Engineer: The target is a phage associated protein from Neisseria.

Target sequence: MKTVGEIKKYAESLPMLDGRALAGEFVRLKNGGVPFLGCVCFVQHNRKASLLEARNILLAADVYSEREKSDIEAMLQAMLAEVNENA

Starting minibinder sequence: SERAERQEAAVIASAQVALRRLQDQIDALERQLPNAGDPAETEEQIQDLGDEVLEVLQSGIDQIRAIRRRA

Structure prediction before any mutation:
Amino acid sequence: MKTVGEIKKYAESLPMLDGRALAGEFVRLKNGGVPFLGCVCFVQHNRKASLLEARNILLAADVYSEREKSDIEAMLQAMLAEVNENA
Amino acid sequence: SERAERQEAAVIASAQVALRRLQDQIDALERQLPNAGDPAETEEQIQDLGDEVLEVLQSGIDQIRAIRRRA
């Protein structure tokens, strides 16, 4: 599927999106096989947001089921736990 | 199963090592930023490392999901 670099270029080729346009892009990207963090990458570069802001925007768009959100969050928390101790 | 749990723990541990290294590099660049000769280039380097963080995280998610599918 798409690399982070390809997603970045795509996100930057579009005007800054919000509302329904952004949610529509999330659905299109997800259906095209772009994984969760690829969609986070899209938001980061389209909205010029931090990783945390981009993640929150994506989760608020209600494109993922509650089960998908919970599973992804648990895995992210596990991998990020030691890194965040220094922040 | 116990085997799957060990495999997931190994994936998480590997991701934590890679993420620690990336965060250290980002922190170093952020400390340089007030005195950077080319602040825009330094910001771009930080962005590129942030993209690598996303790749490590997504790779970890994919590996854990693959382990769970086989379990």
């Amino acid at each position: 599927m798409k690399t982070v670099g390809e997603i970045k270029k795509y996100a930057e080729s579009l005007p800054m999106l919000d509302g329904r346009a952004l949610a529509g892009e999330f659905v299109r990207l997800k259906n095209g096989g772009v994984p969760f963090l690829g969609c986070v990458c899209f938001v980061q570069h389209n909205r010029k947001a931090s990783l945390l802001e981009a993640r929150n925007i994506l989760l608020a768009a209600d494109v993922y089921s509650e089960r998908e959100k919970s599973d992804i969050e648990a895995m992210l928390q596990a991998m990020l736990a030691e890194v965040n101790e220094n922040a | 199963s116990e085997r799957a749990e060990r495999q997931e723990a190994a994936v998480i541990a590997s991701a934590q090592v890679a993420l620690r290294r990336l965060q250290d590099q980002i922190d170093a660049l952020e400390r340089q930023l007030p005195n950077a000769g080319d602040p825009a280039e330094t910001e771009e380097q930080i962005q590129d490392l942030g993209d690598e963080v996303l790749e490590v995280l997504q790779s970890g998610i994919d590996q854990i999901r693959a382990i769970r599918r086989r379990a």

Analyst: All structures and outcomes here are computed predictions, untested by experiment.

Engineer: How would you classify the binder mutation isoleucine 61 to phenylalanine: affinity-enhancing, affinity-reducing or neutral?

Analyst: Affinity-reducing, by prediction. Ile61, on the binder's second helix, rests against the target's hydrophobic Leu37, Met75 and Leu76. With Phe61 there is no reliable bound structure, so I can only infer that the larger ring fits poorly in this particular design. The start remains the best design so far.

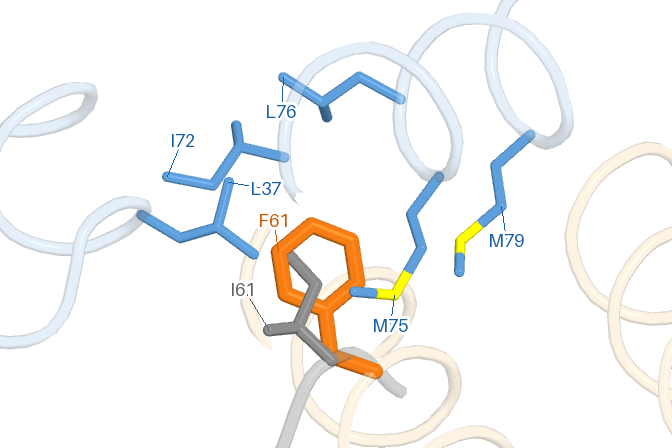
Isoleucine 61 to phenylalanine, with the old side chain gray, the new one orange, and target Leu37, Ile72, Met75, Leu76 and Met79 blue. Only one of the repeated predictions is pictured each time, with dashes for its possible hydrogen bonds; the discussion ignores those that don't recur across predictions.

Engineer: Would you expect arginine 20 to asparagine to help the binder engage the target?

Analyst: No, it is expected to hinder engagement severely. Arg20, on the first helix, hydrogen-bonds to the backbone of target Glu82. Asparagine may be too short to reach, but the mutant's placement is too uncertain to blame that bond.

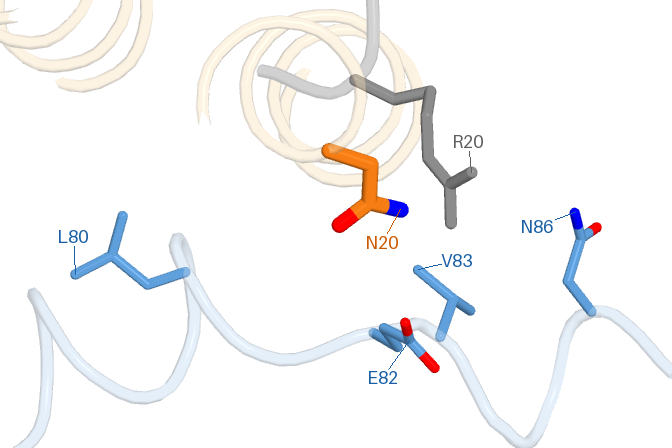
Arginine 20 to asparagine, with target Leu80, Glu82, Val83 and Asn86.

Engineer: Estimate whether leucine 54 to phenylalanine improves, impairs or maintains binding.

Analyst: It likely maintains predicted binding. On the second helix, Leu54 lies against target Cys41 and Leu51, and Phe54 also reaches Val40 and Gln44. There seems to be room for a ring, but the wider contact brings no clear gain, so leucine stays.

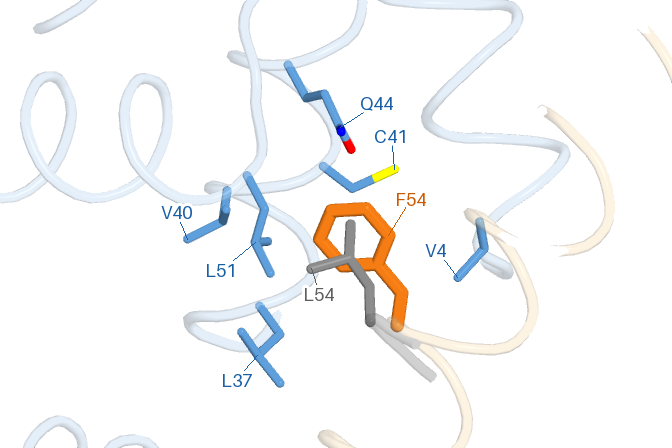
Leucine 54 to phenylalanine, with target Val40, Cys41, Gln44 and Leu51.

Engineer: How does glutamine 16 to arginine change binding?

Analyst: It sharply erodes predicted binding. Gln16, on the first helix, hydrogen-bonds to the backbone of target Ala78 while leaning on Met79. The arginine design cannot be placed with confidence. A neutral amide may suit the edge of this hydrophobic surface better than a longer, charged side chain.

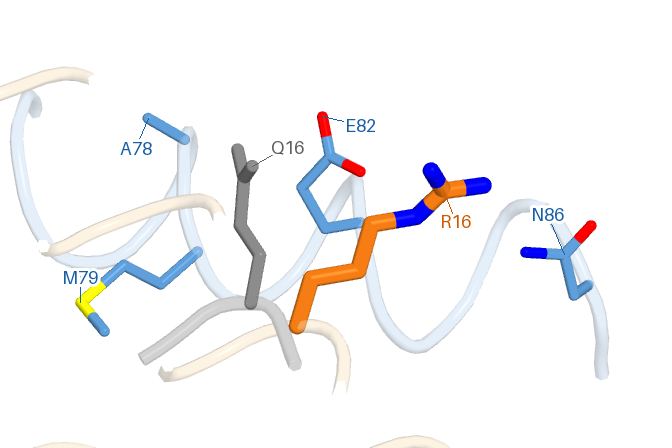
Glutamine 16 to arginine, with target Ala78, Met79, Glu82 and Asn86.

Engineer: Does glycine 60 to isoleucine improve binding?

Analyst: No, modelled binding becomes far worse. Gly60, on the second helix, only grazes target Met79, and the mutant's contacts are uncertain. Having no side chain may be what lets the helix approach closely here, whereas a branched one could crowd the target or the binder's other helix.

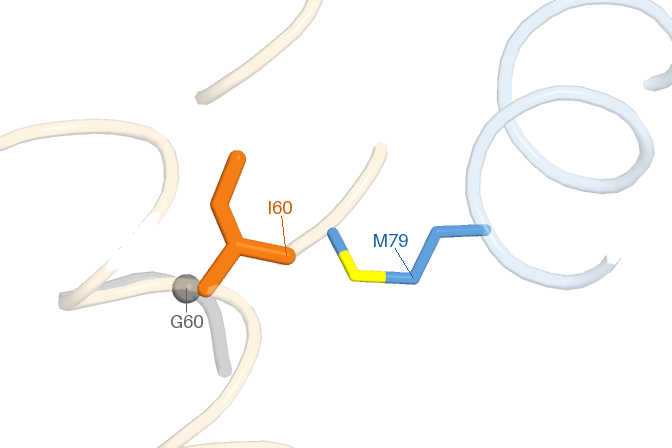
Glycine 60 to isoleucine, with target Met79 and the old binder laid onto the new pose.

Engineer: After isoleucine 12 to serine, is the binder worse than the best design so far?

Analyst: Yes, it is predicted to bind much worse. Ile12, on the first helix, covers target Ala78 and Met79. The serine design has no dependable position on the target, plausibly because a small polar group is a poor partner for those nonpolar side chains.

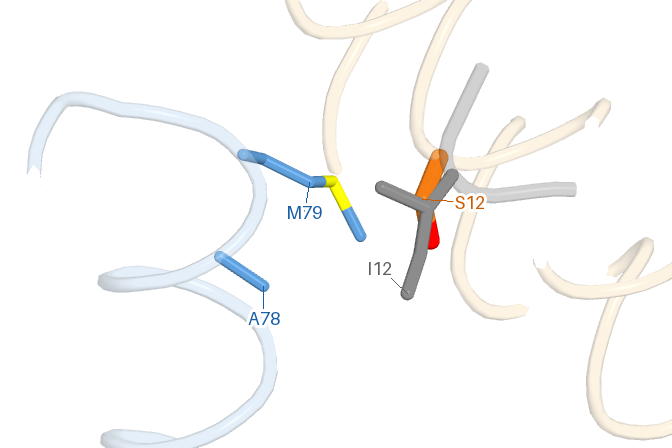
Isoleucine 12 to serine, with target Ala78 and Met79.

Engineer: Is isoleucine 12 to phenylalanine affinity-enhancing, affinity-reducing or neutral?

Analyst: Affinity-reducing in the prediction, though less so than serine. Isoleucine's fit against target Ala78 and Met79 gives way to an uncertain arrangement. Since phenylalanine is also hydrophobic, size and shape probably matter too.

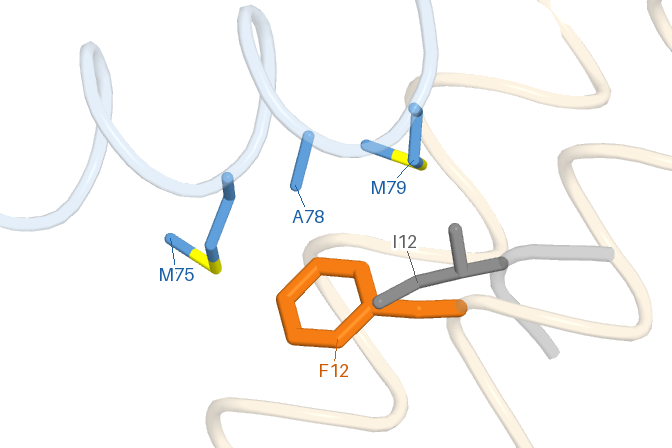
Isoleucine 12 to phenylalanine, with target Met75, Ala78 and Met79.

Engineer: Should arginine 20 to leucine help the binder engage?

Analyst: No, it is predicted to hinder engagement greatly. Leucine's side chain cannot make arginine's hydrogen bond to the backbone of target Glu82, and no trustworthy complex emerges. Both polar asparagine and helix-friendly leucine fare badly, suggesting that arginine's length or charge contributes.

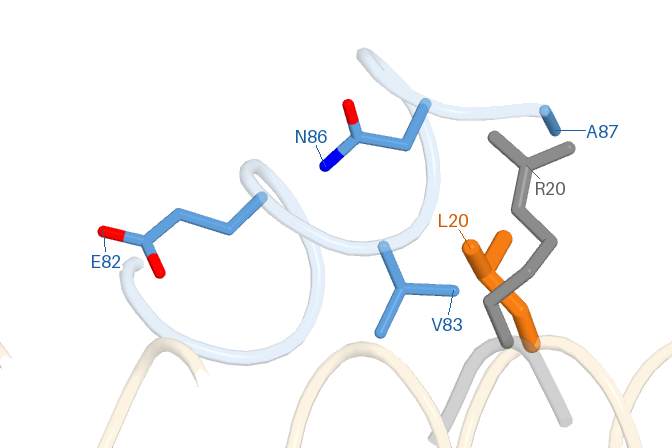
Arginine 20 to leucine, with target Glu82, Val83, Asn86 and Ala87.

Engineer: Would you estimate that aspartate 51 to alanine improves, impairs or maintains binding?

Analyst: It likely impairs binding, as modelled. Asp51, on the second helix, touches target Val4 and hydrogen-bonds to His45. Alanine removes the carboxylate that makes this bond, a plausible cause, although the new contacts cannot be read reliably.

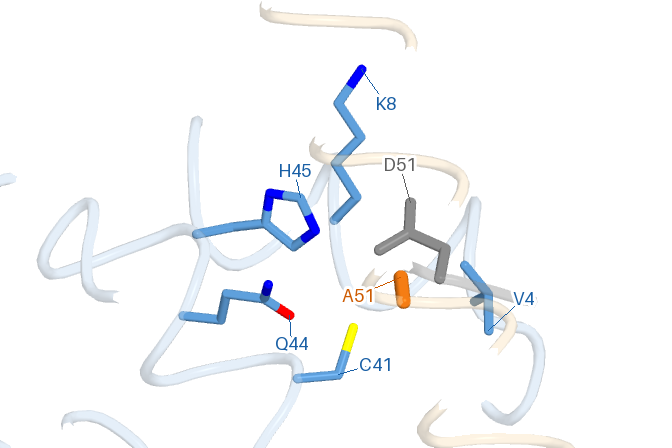
Aspartate 51 to alanine, with target Val4, Lys8, Cys41, Gln44 and His45.

Engineer: Briefly, what does aspartate 51 to valine do to binding?

Analyst: It erodes computed binding heavily, more than alanine does, and leaves the bound arrangement unresolved. Valine likewise offers no hydrogen bond to target His45. Its branching near the backbone is also less suited to a helix, which could add to the cost.

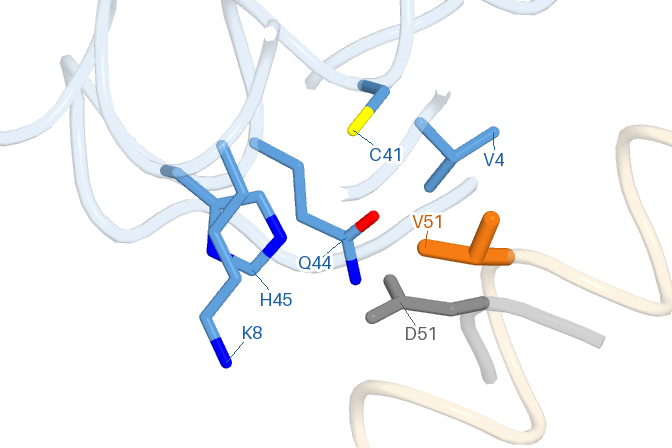
Aspartate 51 to valine, with target Val4, Lys8, Cys41, Gln44 and His45.

Engineer: Does isoleucine 12 to arginine improve binding to the target?

Analyst: No, it makes predicted binding worse. No well-defined interface replaces isoleucine's contact with target Ala78 and Met79. Taken with serine and phenylalanine, this suggests that the patch prefers a compact, nonpolar partner.

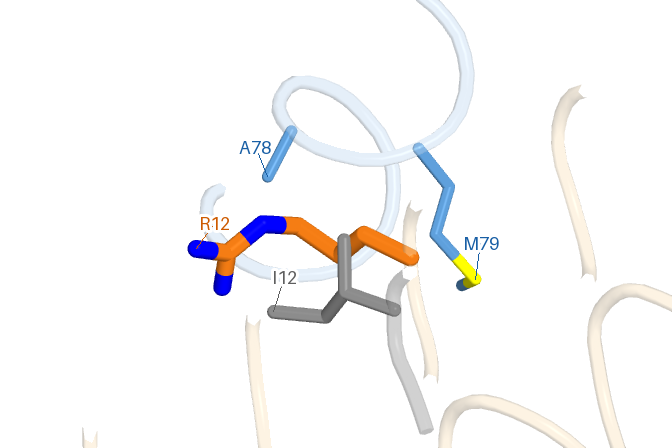
Isoleucine 12 to arginine, with target Ala78 and Met79.

Engineer: Does leucine 57 to histidine leave a worse binder than the best design so far?

Analyst: Yes, it is expected to bind worse. Leu57, on the second helix, nestles among target Leu37, Leu76, Met79 and Leu80. Where histidine would sit is unclear, but burying its polar ring among side chains with little hydrogen bonding to offer is probably costly.

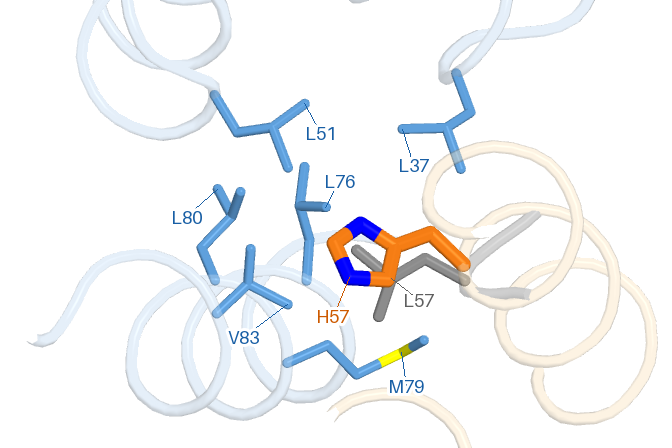
Leucine 57 to histidine, with target Leu37, Leu76, Met79 and Leu80.

Engineer: Classify glutamate 55 to aspartate as affinity-enhancing, affinity-reducing or neutral.

Analyst: Neutral, by prediction. Glu55, on the second helix, rests on target Val4, which the shorter aspartate only brushes. Binder Arg20 also loses its hydrogen bond to target Glu82 at no evident cost, so that bond alone may not explain the losses at position 20. The start is still the best design so far.

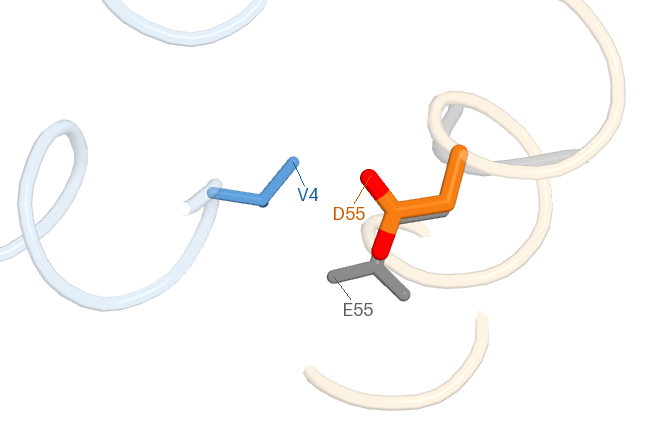
Glutamate 55 to aspartate, with target Val4.

Engineer: Would you expect arginine 65 to tyrosine to help engagement?

Analyst: Yes, it is predicted to help. Arg65, late in the second helix, hardly meets target Ile72 and Met75, whereas Tyr65 settles against Met75. An aromatic face probably suits methionine better than a charged group does. The gain comes despite binder Arg20 losing its bond to target Glu82, and this becomes the best design so far.

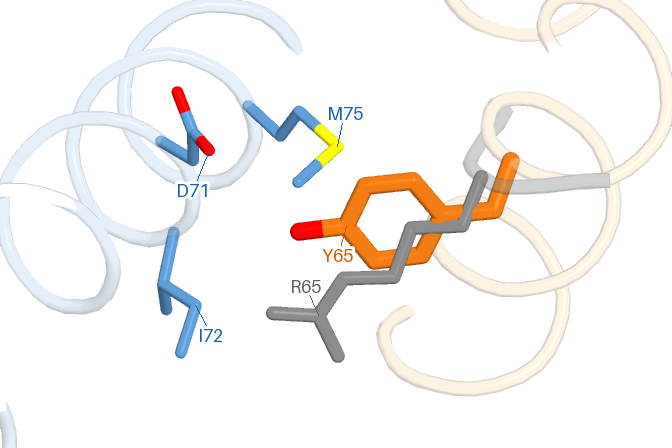
Arginine 65 to tyrosine, with target Asp71, Ile72 and Met75.

Engineer: With Tyr65 carried forward, does isoleucine 12 to valine improve, impair or maintain binding?

Analyst: It likely maintains modelled binding. Val12 meets target Ala78 and Met79 just as isoleucine does, consistent with a preference for a compact, branched hydrophobic side chain. With no clear advantage, Ile12 stays.

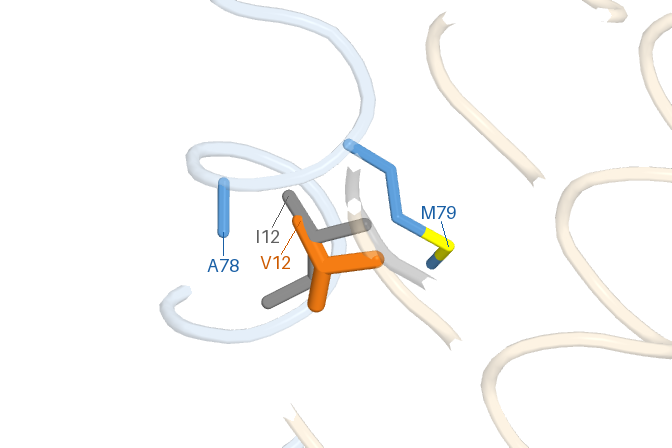
Isoleucine 12 to valine, with target Ala78 and Met79.

Engineer: Explain briefly how aspartate 48 to glutamate changes binding.

Analyst: It leaves predicted binding about as it is. Neither side chain makes lasting contact with the target from this spot on the second helix, and the charge is unchanged. The binder keeps Asp48.

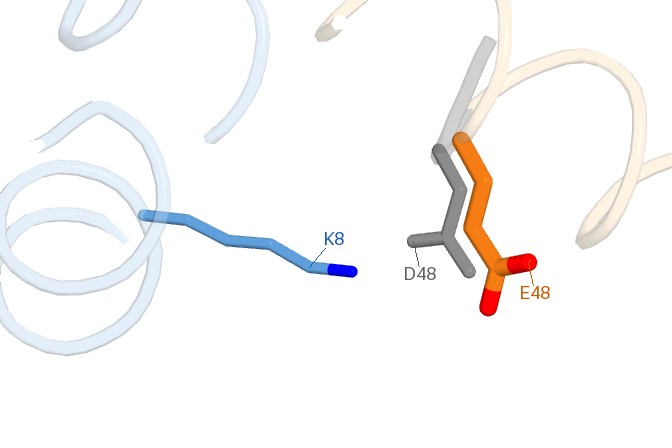
Aspartate 48 to glutamate, with target Lys8.

Engineer: Does isoleucine 61 to phenylalanine improve binding when made on the best design so far?

Analyst: Yes, predicted binding improves. In this design Ile61 contacts target Leu37 and Met75, while Phe61 keeps those and extends to Ile72, Leu76 and Met79. The same mutation hurts the starting design, which differs only at position 65. Tyr65, a helical turn away, may help seat the helix so that the ring fits this hydrophobic patch. Phe61 is carried forward with Tyr65.

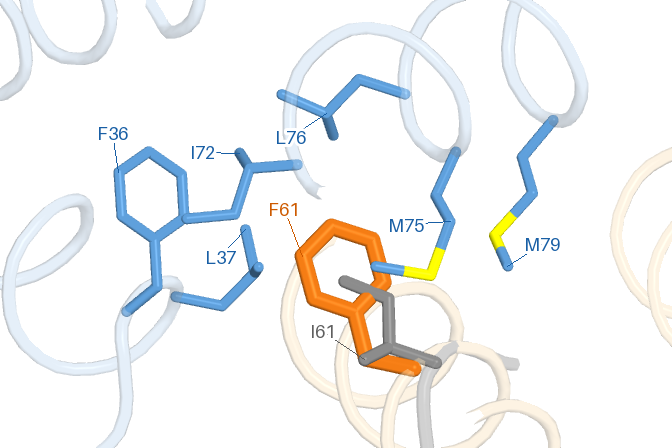
Isoleucine 61 to phenylalanine, with target Leu37, Ile72, Met75, Leu76 and Met79.

Engineer: Is the binder worse after glutamine 47 to serine than the best design so far?

Analyst: Yes, its computed binding is worse. Gln47, on the second helix, hydrogen-bonds to target Lys8. Ser47 loses that bond and only skims target His45. Serine is polar too, but apparently lacks the reach, so glutamine stays.

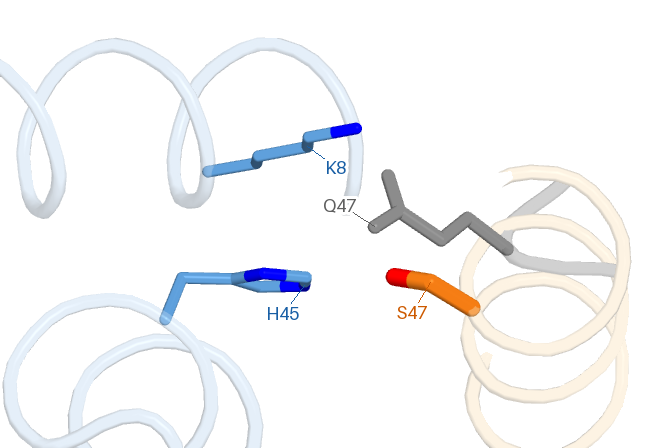
Glutamine 47 to serine, with target Lys8 and His45.

Engineer: Would you call glutamate 55 to valine affinity-enhancing, affinity-reducing or neutral?

Analyst: Affinity-enhancing, according to the prediction, and it is kept. Glu55 lies against target Val4, yet Val55 makes only glancing contact, so its own contacts do not explain the gain. Neighbouring binder Leu54 now reaches target Val40, which may reflect a small, favorable shift of the helix.

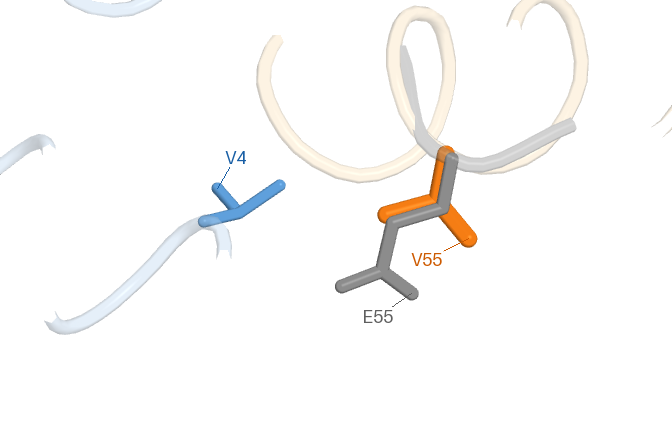
Glutamate 55 to valine, with target Val4.

Engineer: Which design is best overall?

Analyst: The one combining arginine 65 to tyrosine, isoleucine 61 to phenylalanine and glutamate 55 to valine. It is predicted to bind far better than the start, with a confidently modelled interface.

Final sequence: SERAERQEAAVIASAQVALRRLQDQIDALERQLPNAGDPAETEEQIQDLGDEVLVVLQSGFDQIYAIRRRA

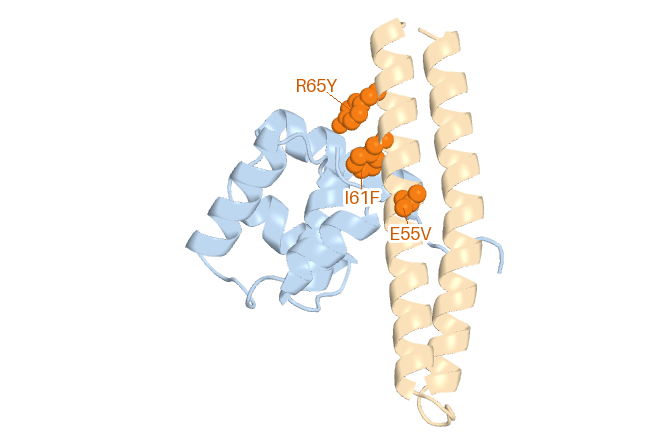
The whole final complex, with the target pale blue, the binder pale orange and the mutated Val55, Phe61 and Tyr65 side chains as orange spheres.

Engineer: What does this target want from a binder?

Analyst: The predictions favor hydrophobic coverage of the surface around target Leu37, Met75, Leu76 and Met79. The binder's second helix supplies Leu57, Phe61, Ile64 and Tyr65, with the ring at 61 helping only once Tyr65 is present. Its first helix adds Ala15 and Leu19 against target Met79, and isoleucine or valine at 12 against target Ala78. Binder position 54 accepts leucine or phenylalanine in the starting design, and valine is favored at 55 in the final one.

They also favor polar side chains with the reach to hydrogen-bond around that core: binder Gln16 and Gln58 to the backbones of target Ala78 and Leu37, binder Gln47 to target Lys8, and binder Asp51 to target His45. Binder Arg20 is worth keeping, although its hydrogen bond is absent from the final complex.

On the binder, the predictions argue against a polar ring at 57, bulk at 60, polar or oversized side chains at 12, arginine at 16, a shorter side chain at 47 and nonpolar replacements at 51.